Researcher: This site mixes lysines and arginines with glycine-rich loops and small greasy patches, so a binder has to satisfy charges and backbone groups while still burying some hydrocarbon. It belongs to a P-loop containing nucleoside triphosphate hydrolase protein from Phaeosphaeriaceae.

The target sequence is: MATSQPQLISILAPPGSGKGTQCALLTQHFHITHYSVGGILREEAKNTSSPWADIIKSNMSSGKIGPKEMTAQMLQTRIDQSVKNGVFTFLLDGFPRRIDQAEYFESVVAPLTCVVRLSRRGRADDTPETIKLRIKTFEETTREVVEKFGAMGTVVRVRSDGDVGEISKRLREGLEERGVMLEPKGEKDLGLDINGYETV

The starting design, a 76-residue minibinder, is: SKDEEMILIIDGVVEIQDEDGAIDVMKKILKSKKPDFYAEAFALAVKDDDVIPEFKEEIKKLLRENGLEKFIKLIE

Folding the sequences together gives this model.
């Protein structure tokens, strides 16, 4: 085998789960690139030269998830560029949101190494009804994805209870249990040039 | 459901931070049977740290202009 495949970690998390903090901690301490599907869609929607801009705006204004081919191509382009720059591990934040996205992506790009499912942080009793509805909608739309990868033993379930460091430790250990190789950043990469401040 | 559909529309527009789309969302909110519920949903979506300050200010302006200023505090 002349080359190894990239490690592709899907992050699926409902509102209020602390996903942003956990992704930031992973990228801070390990050689990992974070791709947010929402951020990518925003970039493409604002690019007047993109063939996808109108489709993205139309889908988003209709509450729809876009074509699986579009999302796969946008991710593939960025992953390929990052691999050329020596990055091998990726967080695909907010992907996949449908089973056809997952199946298409794996058929034309690469297998997902695992799917991380963060539970909602904290409590339930004072949650606004709008947030409860978002959580329900998230669970309904991602159910098939979580079931598929769960049946293959490649779902990492992380409770987001406790402090940020404990949650990050659970996430890291879950990834390692699924065979993800996490390459720590060196002293230069951890910001020793930031006057010795320790980053968490 | 209609609630789920409307929330997905709101969240999609906020996800790409589409200013023209936000205007269209506000029109849908005002025509709906529960404008306060959807205005709250809009404000809570915009609160997200990934939303840039310019877009937050645009949404605050839309809420203010349409008699929904009580929800602006949720964006803070």
């Amino acid at each position: 085998m002349a080359t190894s495949q990239p490690q592709l970690i899907s992050i699926l998390a409902p509102p209020g789960s602390g996903k942003g903090t956990q992704c930031a901690l992973l990228t801070q301490h390990f050689h990992i690139t974070h791709y947010s599907v929402g951020g990518i869609l925003r970039e493409e929607a604002k690019n007047t030269s993109s063939p996808w801009a109108d489709i993205i705006k139309s889908n988003m204004s209709s509450g729809k998830i876009g074509p699986k081919e579009m999302t796969a191509q946008m991710l593939q382009t960025r992953i390929d560029q990052s691999v050329k720059n020596g990055v091998f591990t990726f967080l695909l934040d907010g992907f996949p949101r449908r089973i056809d996205q997952a199946e298409y992506f794996e058929s034309v790009v690469a297998p997902l190494t695992c799917v991380v499912r963060l539970s909602r942080r904290g409590r339930a009793d004072d949650t606004p009804e709008t947030i409860k509805l978002r959580i329900k909608t998230f669970e309904e739309t991602t159910r098939e994805v979580v079931e598929k990868f769960g049946a293959m033993g490649t779902v990492v379930r992380v409770r987001s209870d406790g402090d940020v460091g404990e949650i990050s430790k659970r996430l890291r250990e879950g990834l390692e249990e699924r065979g993800v190789m996490l390459e720590p950043k060196g002293e230069k990469d951890l910001g020793l040039d930031i006057n010795g401040y320790e980053t968490v | 459901s209609k609630d789920e559909e409307m929330i997905l529309i709101i969240d999609g527009v906020v996800e790409i931070q589409d200013e023209d789309g936000a205007i269209d969302v506000m029109k849908k909110i005002l025509k709906s049977k529960k404008p306060d519920f959807y205005a709250e949903a809009f404000a809570l979506a915009v609160k997200d740290d990934d939303v840039i300050p310019e877009f937050k200010e645009e949404i605050k302006k839309l809420l203010r202009e349409n008699g929904l200023e009580k929800f602006i505090k949720l964006i803070e």

Modeller: All the structures and binding outcomes here come from computation, not measurement. Each step is compared with the baseline, the best design up to that point.

Researcher: The first mutation is I16N. In the binder's first helix, Ile16 rests against target Leu41, Arg42, Ile56, Lys57 and Met60. Does the association become less stable?

Modeller: Yes, it is predicted to. Asn16 keeps Met60 and makes a backbone hydrogen bond with Arg42, but leaves the rest of the patch. A polar amide probably suits this greasy surface poorly. The starting design stays as the baseline.

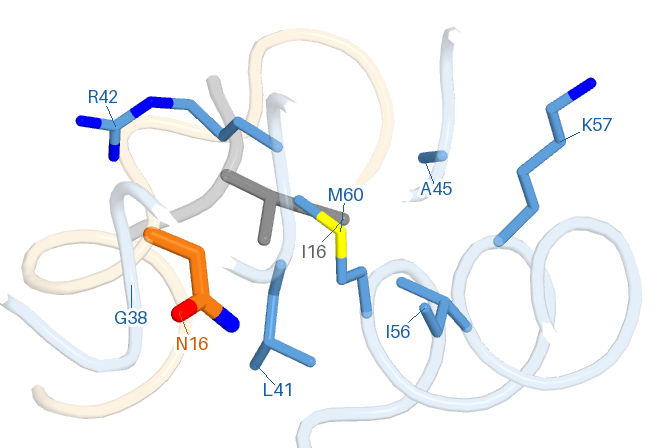
I16N near target Leu41, Arg42 and Met60, with the old side chain gray, the new one orange and target residues blue. These views use one predicted model apiece and draw its polar contacts as dashes; only those that persist from model to model count as bonds in the text.

Researcher: Next is E15R. Binder Glu15 touches target Gly38 and Met60 and forms a salt bridge with Arg97. Is this a worse binder?

Modeller: No, it is predicted to bind about the same. Arg15 lies against target Gly38 and Arg97 and hydrogen-bonds to the Gly94 backbone, while binder Glu19 pairs with target Arg42. These gains may offset putting like charges together. The mutation is not kept.

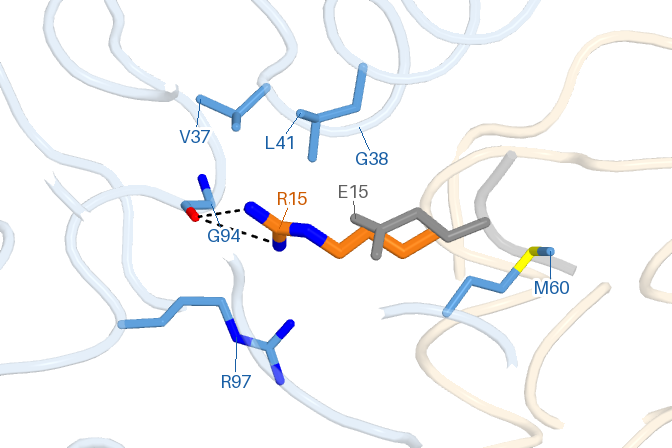
E15R with target Gly38, Gly94 and Arg97.

Researcher: Binder Asp3, in the first helix, touches target Leu133, and Asp18, in the loop after it, grazes target Lys57. Tell me what D3Y+D18Q does to affinity.

Modeller: It lowers predicted affinity sharply, leaving no reliable docking arrangement. Removing acids could weaken attraction to this basic site, but neither mutation can be singled out. Both are dropped.

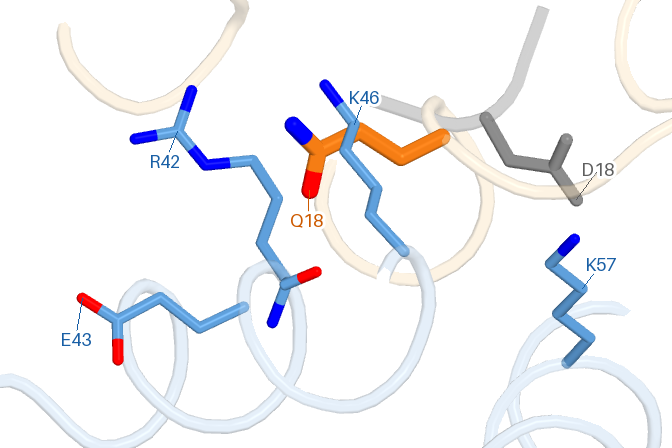
D18Q near target Arg42 and Lys57, with the variant laid onto the earlier design's pose.

Researcher: Binder Ile7 sits against target Leu133 and Arg134, and loop residue Gln17 touches and hydrogen-bonds to target Arg42. Does I7Y+Q17G improve binding, or is it a liability?

Modeller: It is a predicted liability. Tyr7 keeps the same neighbours and Gly17 has a backbone hydrogen bond with Arg42, but binder Glu4 loses its salt bridge to target Lys136. Either the bulkier ring or the missing glutamine could be responsible, and neither mutation is kept.

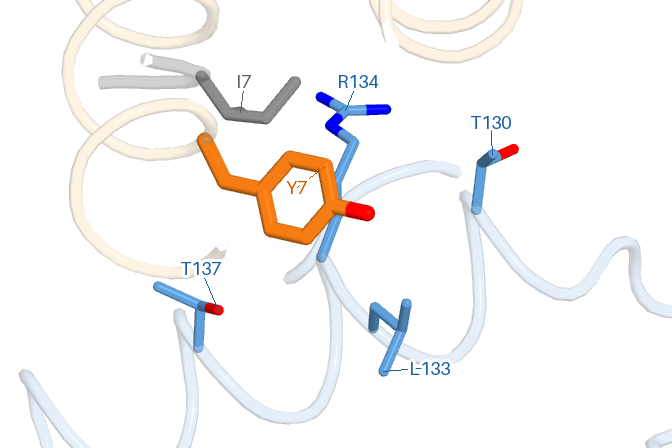
I7Y beside target Leu133 and Arg134.

Researcher: Ile10, in the binder's first helix, only brushes target Arg134. Does I10G destabilize the association?

Modeller: Yes, severely in the prediction, and the binder's placement becomes uncertain. So light a contact hardly explains that. Glycine may loosen the helix or the binder's own packing, and Ile10 stays.

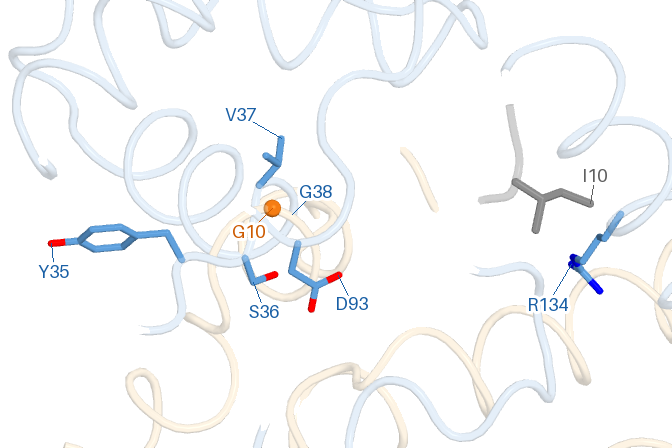
I10G near target Val37 and Arg134, with the variant laid onto the earlier design's pose.

Researcher: At that same lightly contacting isoleucine, does I10V make a worse binder?

Modeller: No, predicted binding is about the same. Val10 brushes target Arg134 just as before, so a branched hydrophobic side chain seems to be enough here. The baseline is unchanged.

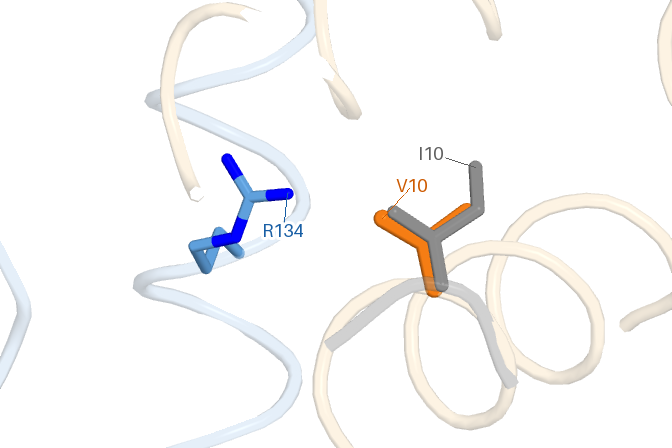
I10V next to target Arg134.

Researcher: Phe42, in the binder's third helix, has no lasting contact with the target. What does F42E do to affinity?

Modeller: Predicted affinity falls steeply, with no dependable model of the complex. Interface contacts don't explain this, but the ring may support the binder's core, where a charge would be costly. Phe42 stays.

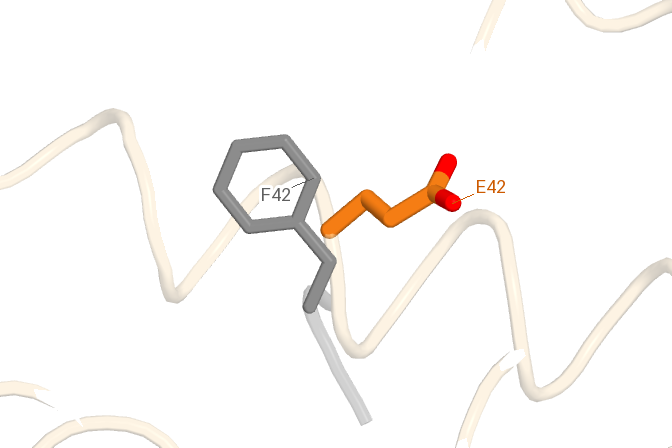
F42E, with no target residue close enough to draw.

Researcher: Binder Phe37, in the same helix, covers target Glu129, Thr130 and Leu133. Is F37L an improvement or a liability?

Modeller: A liability, by prediction. Leu37 retains Glu129 and Thr130 but misses Leu133, suggesting that the larger ring covers this target helix better. Phe37 is retained.

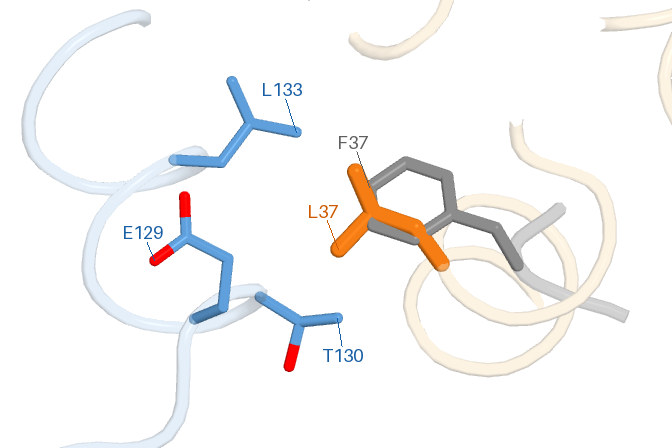
F37L against target Glu129, Thr130 and Leu133.

Researcher: Now I16V+I52T. Binder Ile16 fills the patch around target Leu41 and Met60, while loop residue Ile52 makes no steady target contact. Is the association less stable?

Modeller: No, computed stability is about the same. Val16 touches only Met60, and Thr52 stays off the target. Since asparagine at 16 fared worse, hydrophobic character may matter more there than reach. Neither mutation is carried forward.

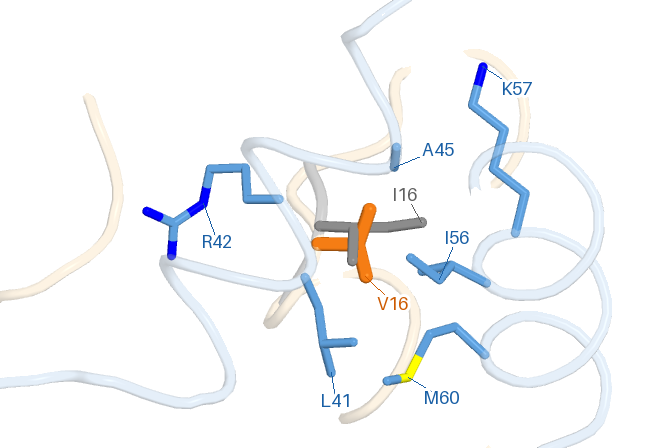
I16V near target Leu41, Arg42 and Met60.

Researcher: I16V+D50Y changes that same Ile16 along with Asp50, a binder loop residue that skims target Arg42. Does it bind worse than the baseline?

Modeller: No, it is predicted to bind better, and becomes the baseline. Val16 contacts target Leu41, Arg42 and Met60, and Tyr50 leans on Lys19 in the target's P-loop. Binder Val13 also reaches target Met60, and binder Asp18 pairs with target Lys57. A ring against the lysine's hydrocarbon stem could help, though neither mutation appears alone to settle the credit.

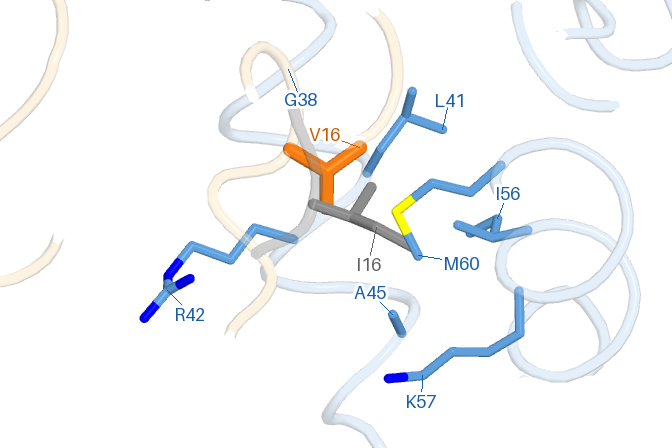
I16V among target Leu41, Arg42, Lys57 and Met60.

Researcher: Binder Asp18 now has that salt bridge to target Lys57 and touches Met60. What does D18E do to affinity?

Modeller: It greatly lowers predicted affinity, and no trustworthy pose emerges. The charge is unchanged, so the loop may depend on aspartate's shorter reach. Asp18 stays.

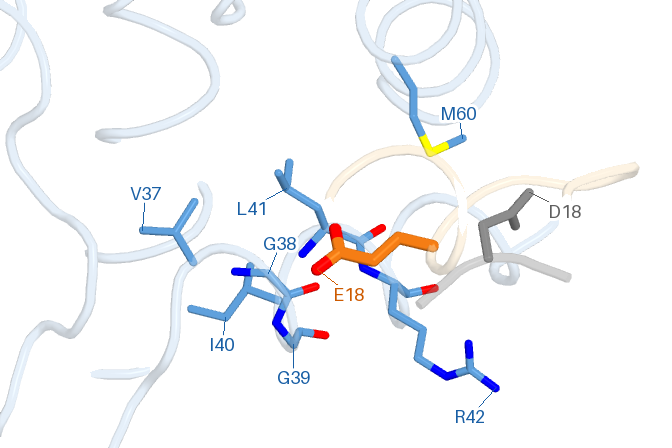
D18E near target Arg42 and Met60, with the variant laid onto the earlier design's pose.

Researcher: Binder Tyr50 leans on target Lys19, and Leu68, in the binder's fifth helix, has no regular target contact. Does Y50D+L68F help or hurt?

Modeller: It is predicted to hurt badly, and is dropped. Asp50 forms a salt bridge with Lys19 but sits near the like charge of target Asp93. Binder Asp48 and Asp49 lose contacts with target Gly16 and Gly18 respectively, and binder Val16 leaves target Arg42. That fits a useful role for Tyr50, although Phe68, still off the target, could be disturbing the fold.

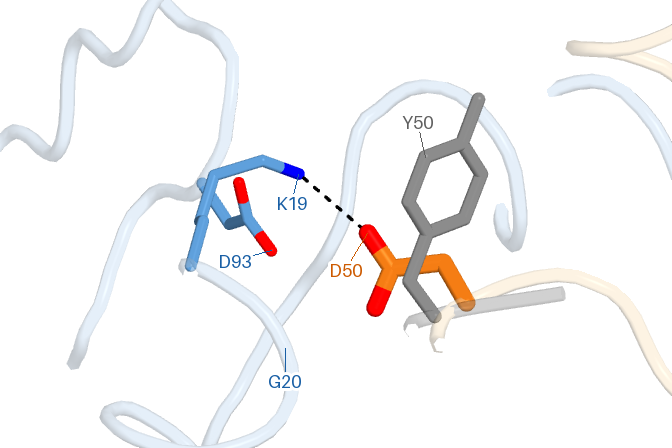
Y50D with target Lys19, Gly20 and Asp93.

Researcher: Binder Val16 touches target Leu41, Arg42 and Met60, while Asp18 meets target Lys57 and Met60. Does V16I+D18I make the association less stable?

Modeller: Yes, far less stable in the prediction, with no convincing placement. Isoleucine at 16 was tolerated in the starting design, so losing Asp18 is the likelier cause, though it isn't isolated here. The baseline holds.

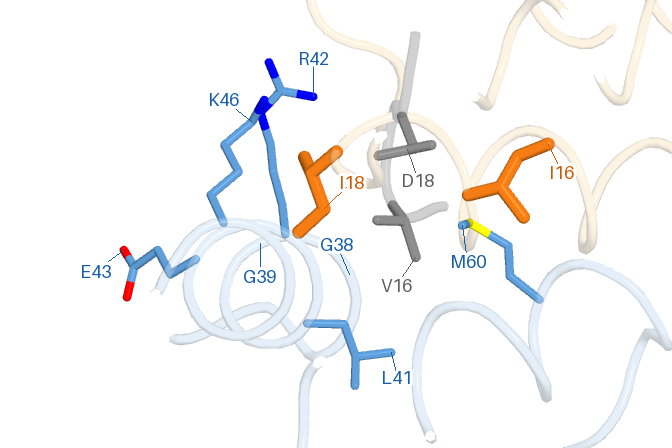
V16I+D18I near target Leu41, Arg42 and Met60, with the variant laid onto the earlier design's pose.

Researcher: Binder Gln17 has a backbone hydrogen bond with target Arg42. Is the binder worse after Q17D?

Modeller: Yes, it is expected to bind much worse, and its position is unresolved. The contacts offer no clear reason. Another acid beside binder Asp18 and Glu19 might distort the loop, so Gln17 stays.

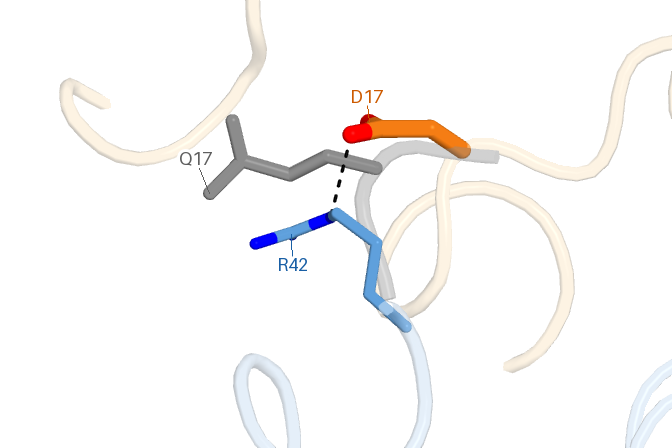
Q17D beside target Arg42.

Researcher: Glu19, in the binder's second helix, forms salt bridges with target Arg42 and Lys46. Tell me what E19F does to affinity.

Modeller: It lowers predicted affinity. Phe19 finds no steady partner, and the binder also loses the Gln17 bond to target Arg42 and the Val13 contact with target Met60. A ring presumably can't replace the charge pairing, and Glu19 is kept.

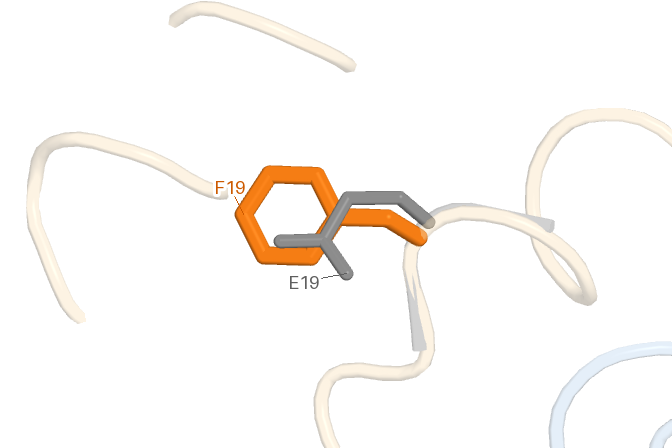
E19F, with the old binder laid onto the new pose and no target residue close enough to draw.

Researcher: In this baseline, binder Asp3 just grazes target Leu133, as Ile10 does target Arg134. Is D3I+I10D an improvement or a liability?

Modeller: A large predicted liability, with no credible docked structure, so both are dropped. Aspartate at 10 would fit the earlier pattern, in which valine was tolerated and glycine was not, but Ile3 may contribute too.

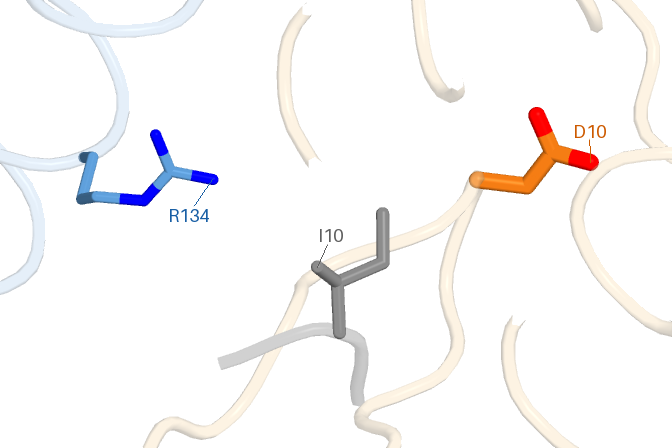
I10D near target Arg134, with the variant laid onto the earlier design's pose.

Researcher: E15R comes up again, now with Val16 and Tyr50 present. Binder Glu15 touches target Gly38 and pairs with Arg97. Does the association become less stable?

Modeller: No, it is predicted to become more stable, and this is the new baseline. Arg15 lies along target Val37 and Arg97 and hydrogen-bonds to the Gly94 backbone. Binder Phe37 regains target Leu133, lost when Val16 and Tyr50 arrived, and binder Glu4 reaches target Thr137. Arginine's length and hydrogen bonding may outweigh the nearby like charge. It was neutral earlier, so the benefit seems to depend on the rest of the design.

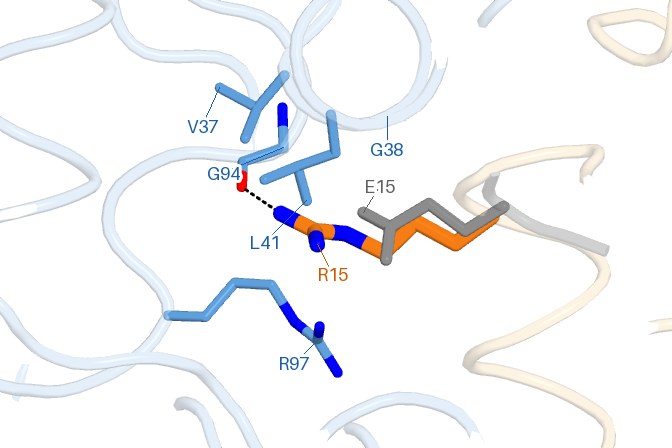
E15R with target Val37, Gly94 and Arg97.

Researcher: Lys28, in the binder's second helix, hydrogen-bonds to the backbone of target Ser61. Does K28I make a worse binder?

Modeller: Yes, much worse by prediction. Ile28 cannot donate that bond and makes no steady contact. Binder Glu4 also leaves target Thr137 and binder Leu8 leaves target Gly63, suggesting that the lysine helps seat the first helix. Lys28 stays.

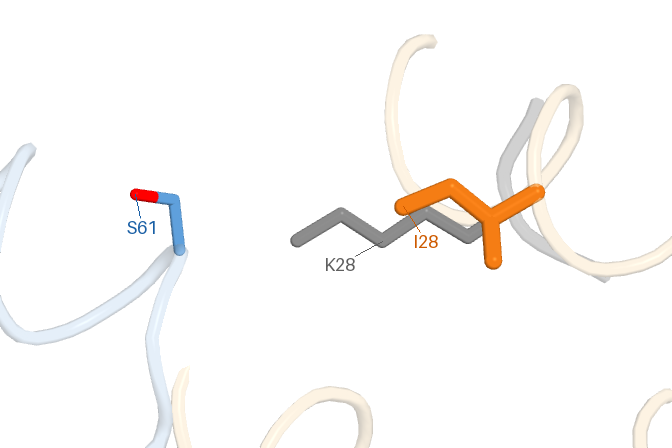
K28I beside target Ser61.

Researcher: Which design comes out best overall?

Modeller: The one carrying E15R+I16V+D50Y. Its predicted binding is far better than the starting design's, and its interface is modelled with confidence.

Its sequence is: SKDEEMILIIDGVVRVQDEDGAIDVMKKILKSKKPDFYAEAFALAVKDDYVIPEFKEEIKKLLRENGLEKFIKLIE

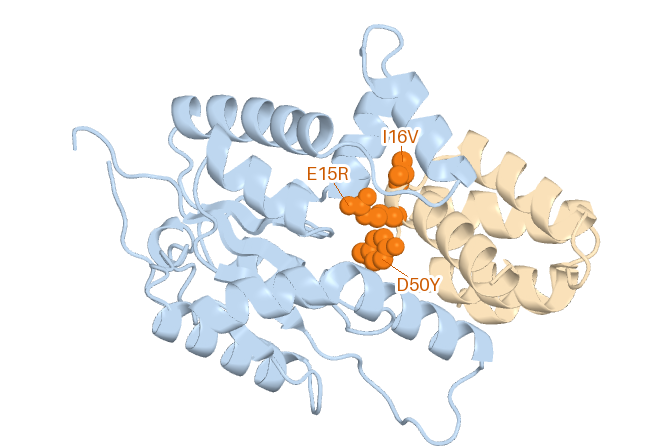
The final complex, with the target pale blue, the binder pale orange and side chains that differ from the start as orange spheres.

Researcher: What does this target want from a binder?

Modeller: The predictions favor a branched hydrophobic residue at binder position 16, against target Leu41 and Met60, and Phe37 reaching target Leu133. With Val16 and Tyr50 in place, the latter against target Lys19, they favor Arg15 reaching the target's Gly94 backbone.

They also favor specific polar partners on the binder: Asp18 for target Lys57, Glu19 for target Arg42 and Lys46, Lys28 for the target's Ser61 backbone, and glutamine over aspartate at 17. Binder Asp48 and Asp49 hydrogen-bond to the target's P-loop, and Glu4 and Asp11 pair with target Lys136 and Arg134, though none of these is tested by mutation.

The predictions argue against asparagine at binder position 16, lengthening Asp18, or making 19 or 28 greasy. They also favor keeping binder positions 10 and 42 hydrophobic despite little or no target contact, probably because these support the fold that presents everything else.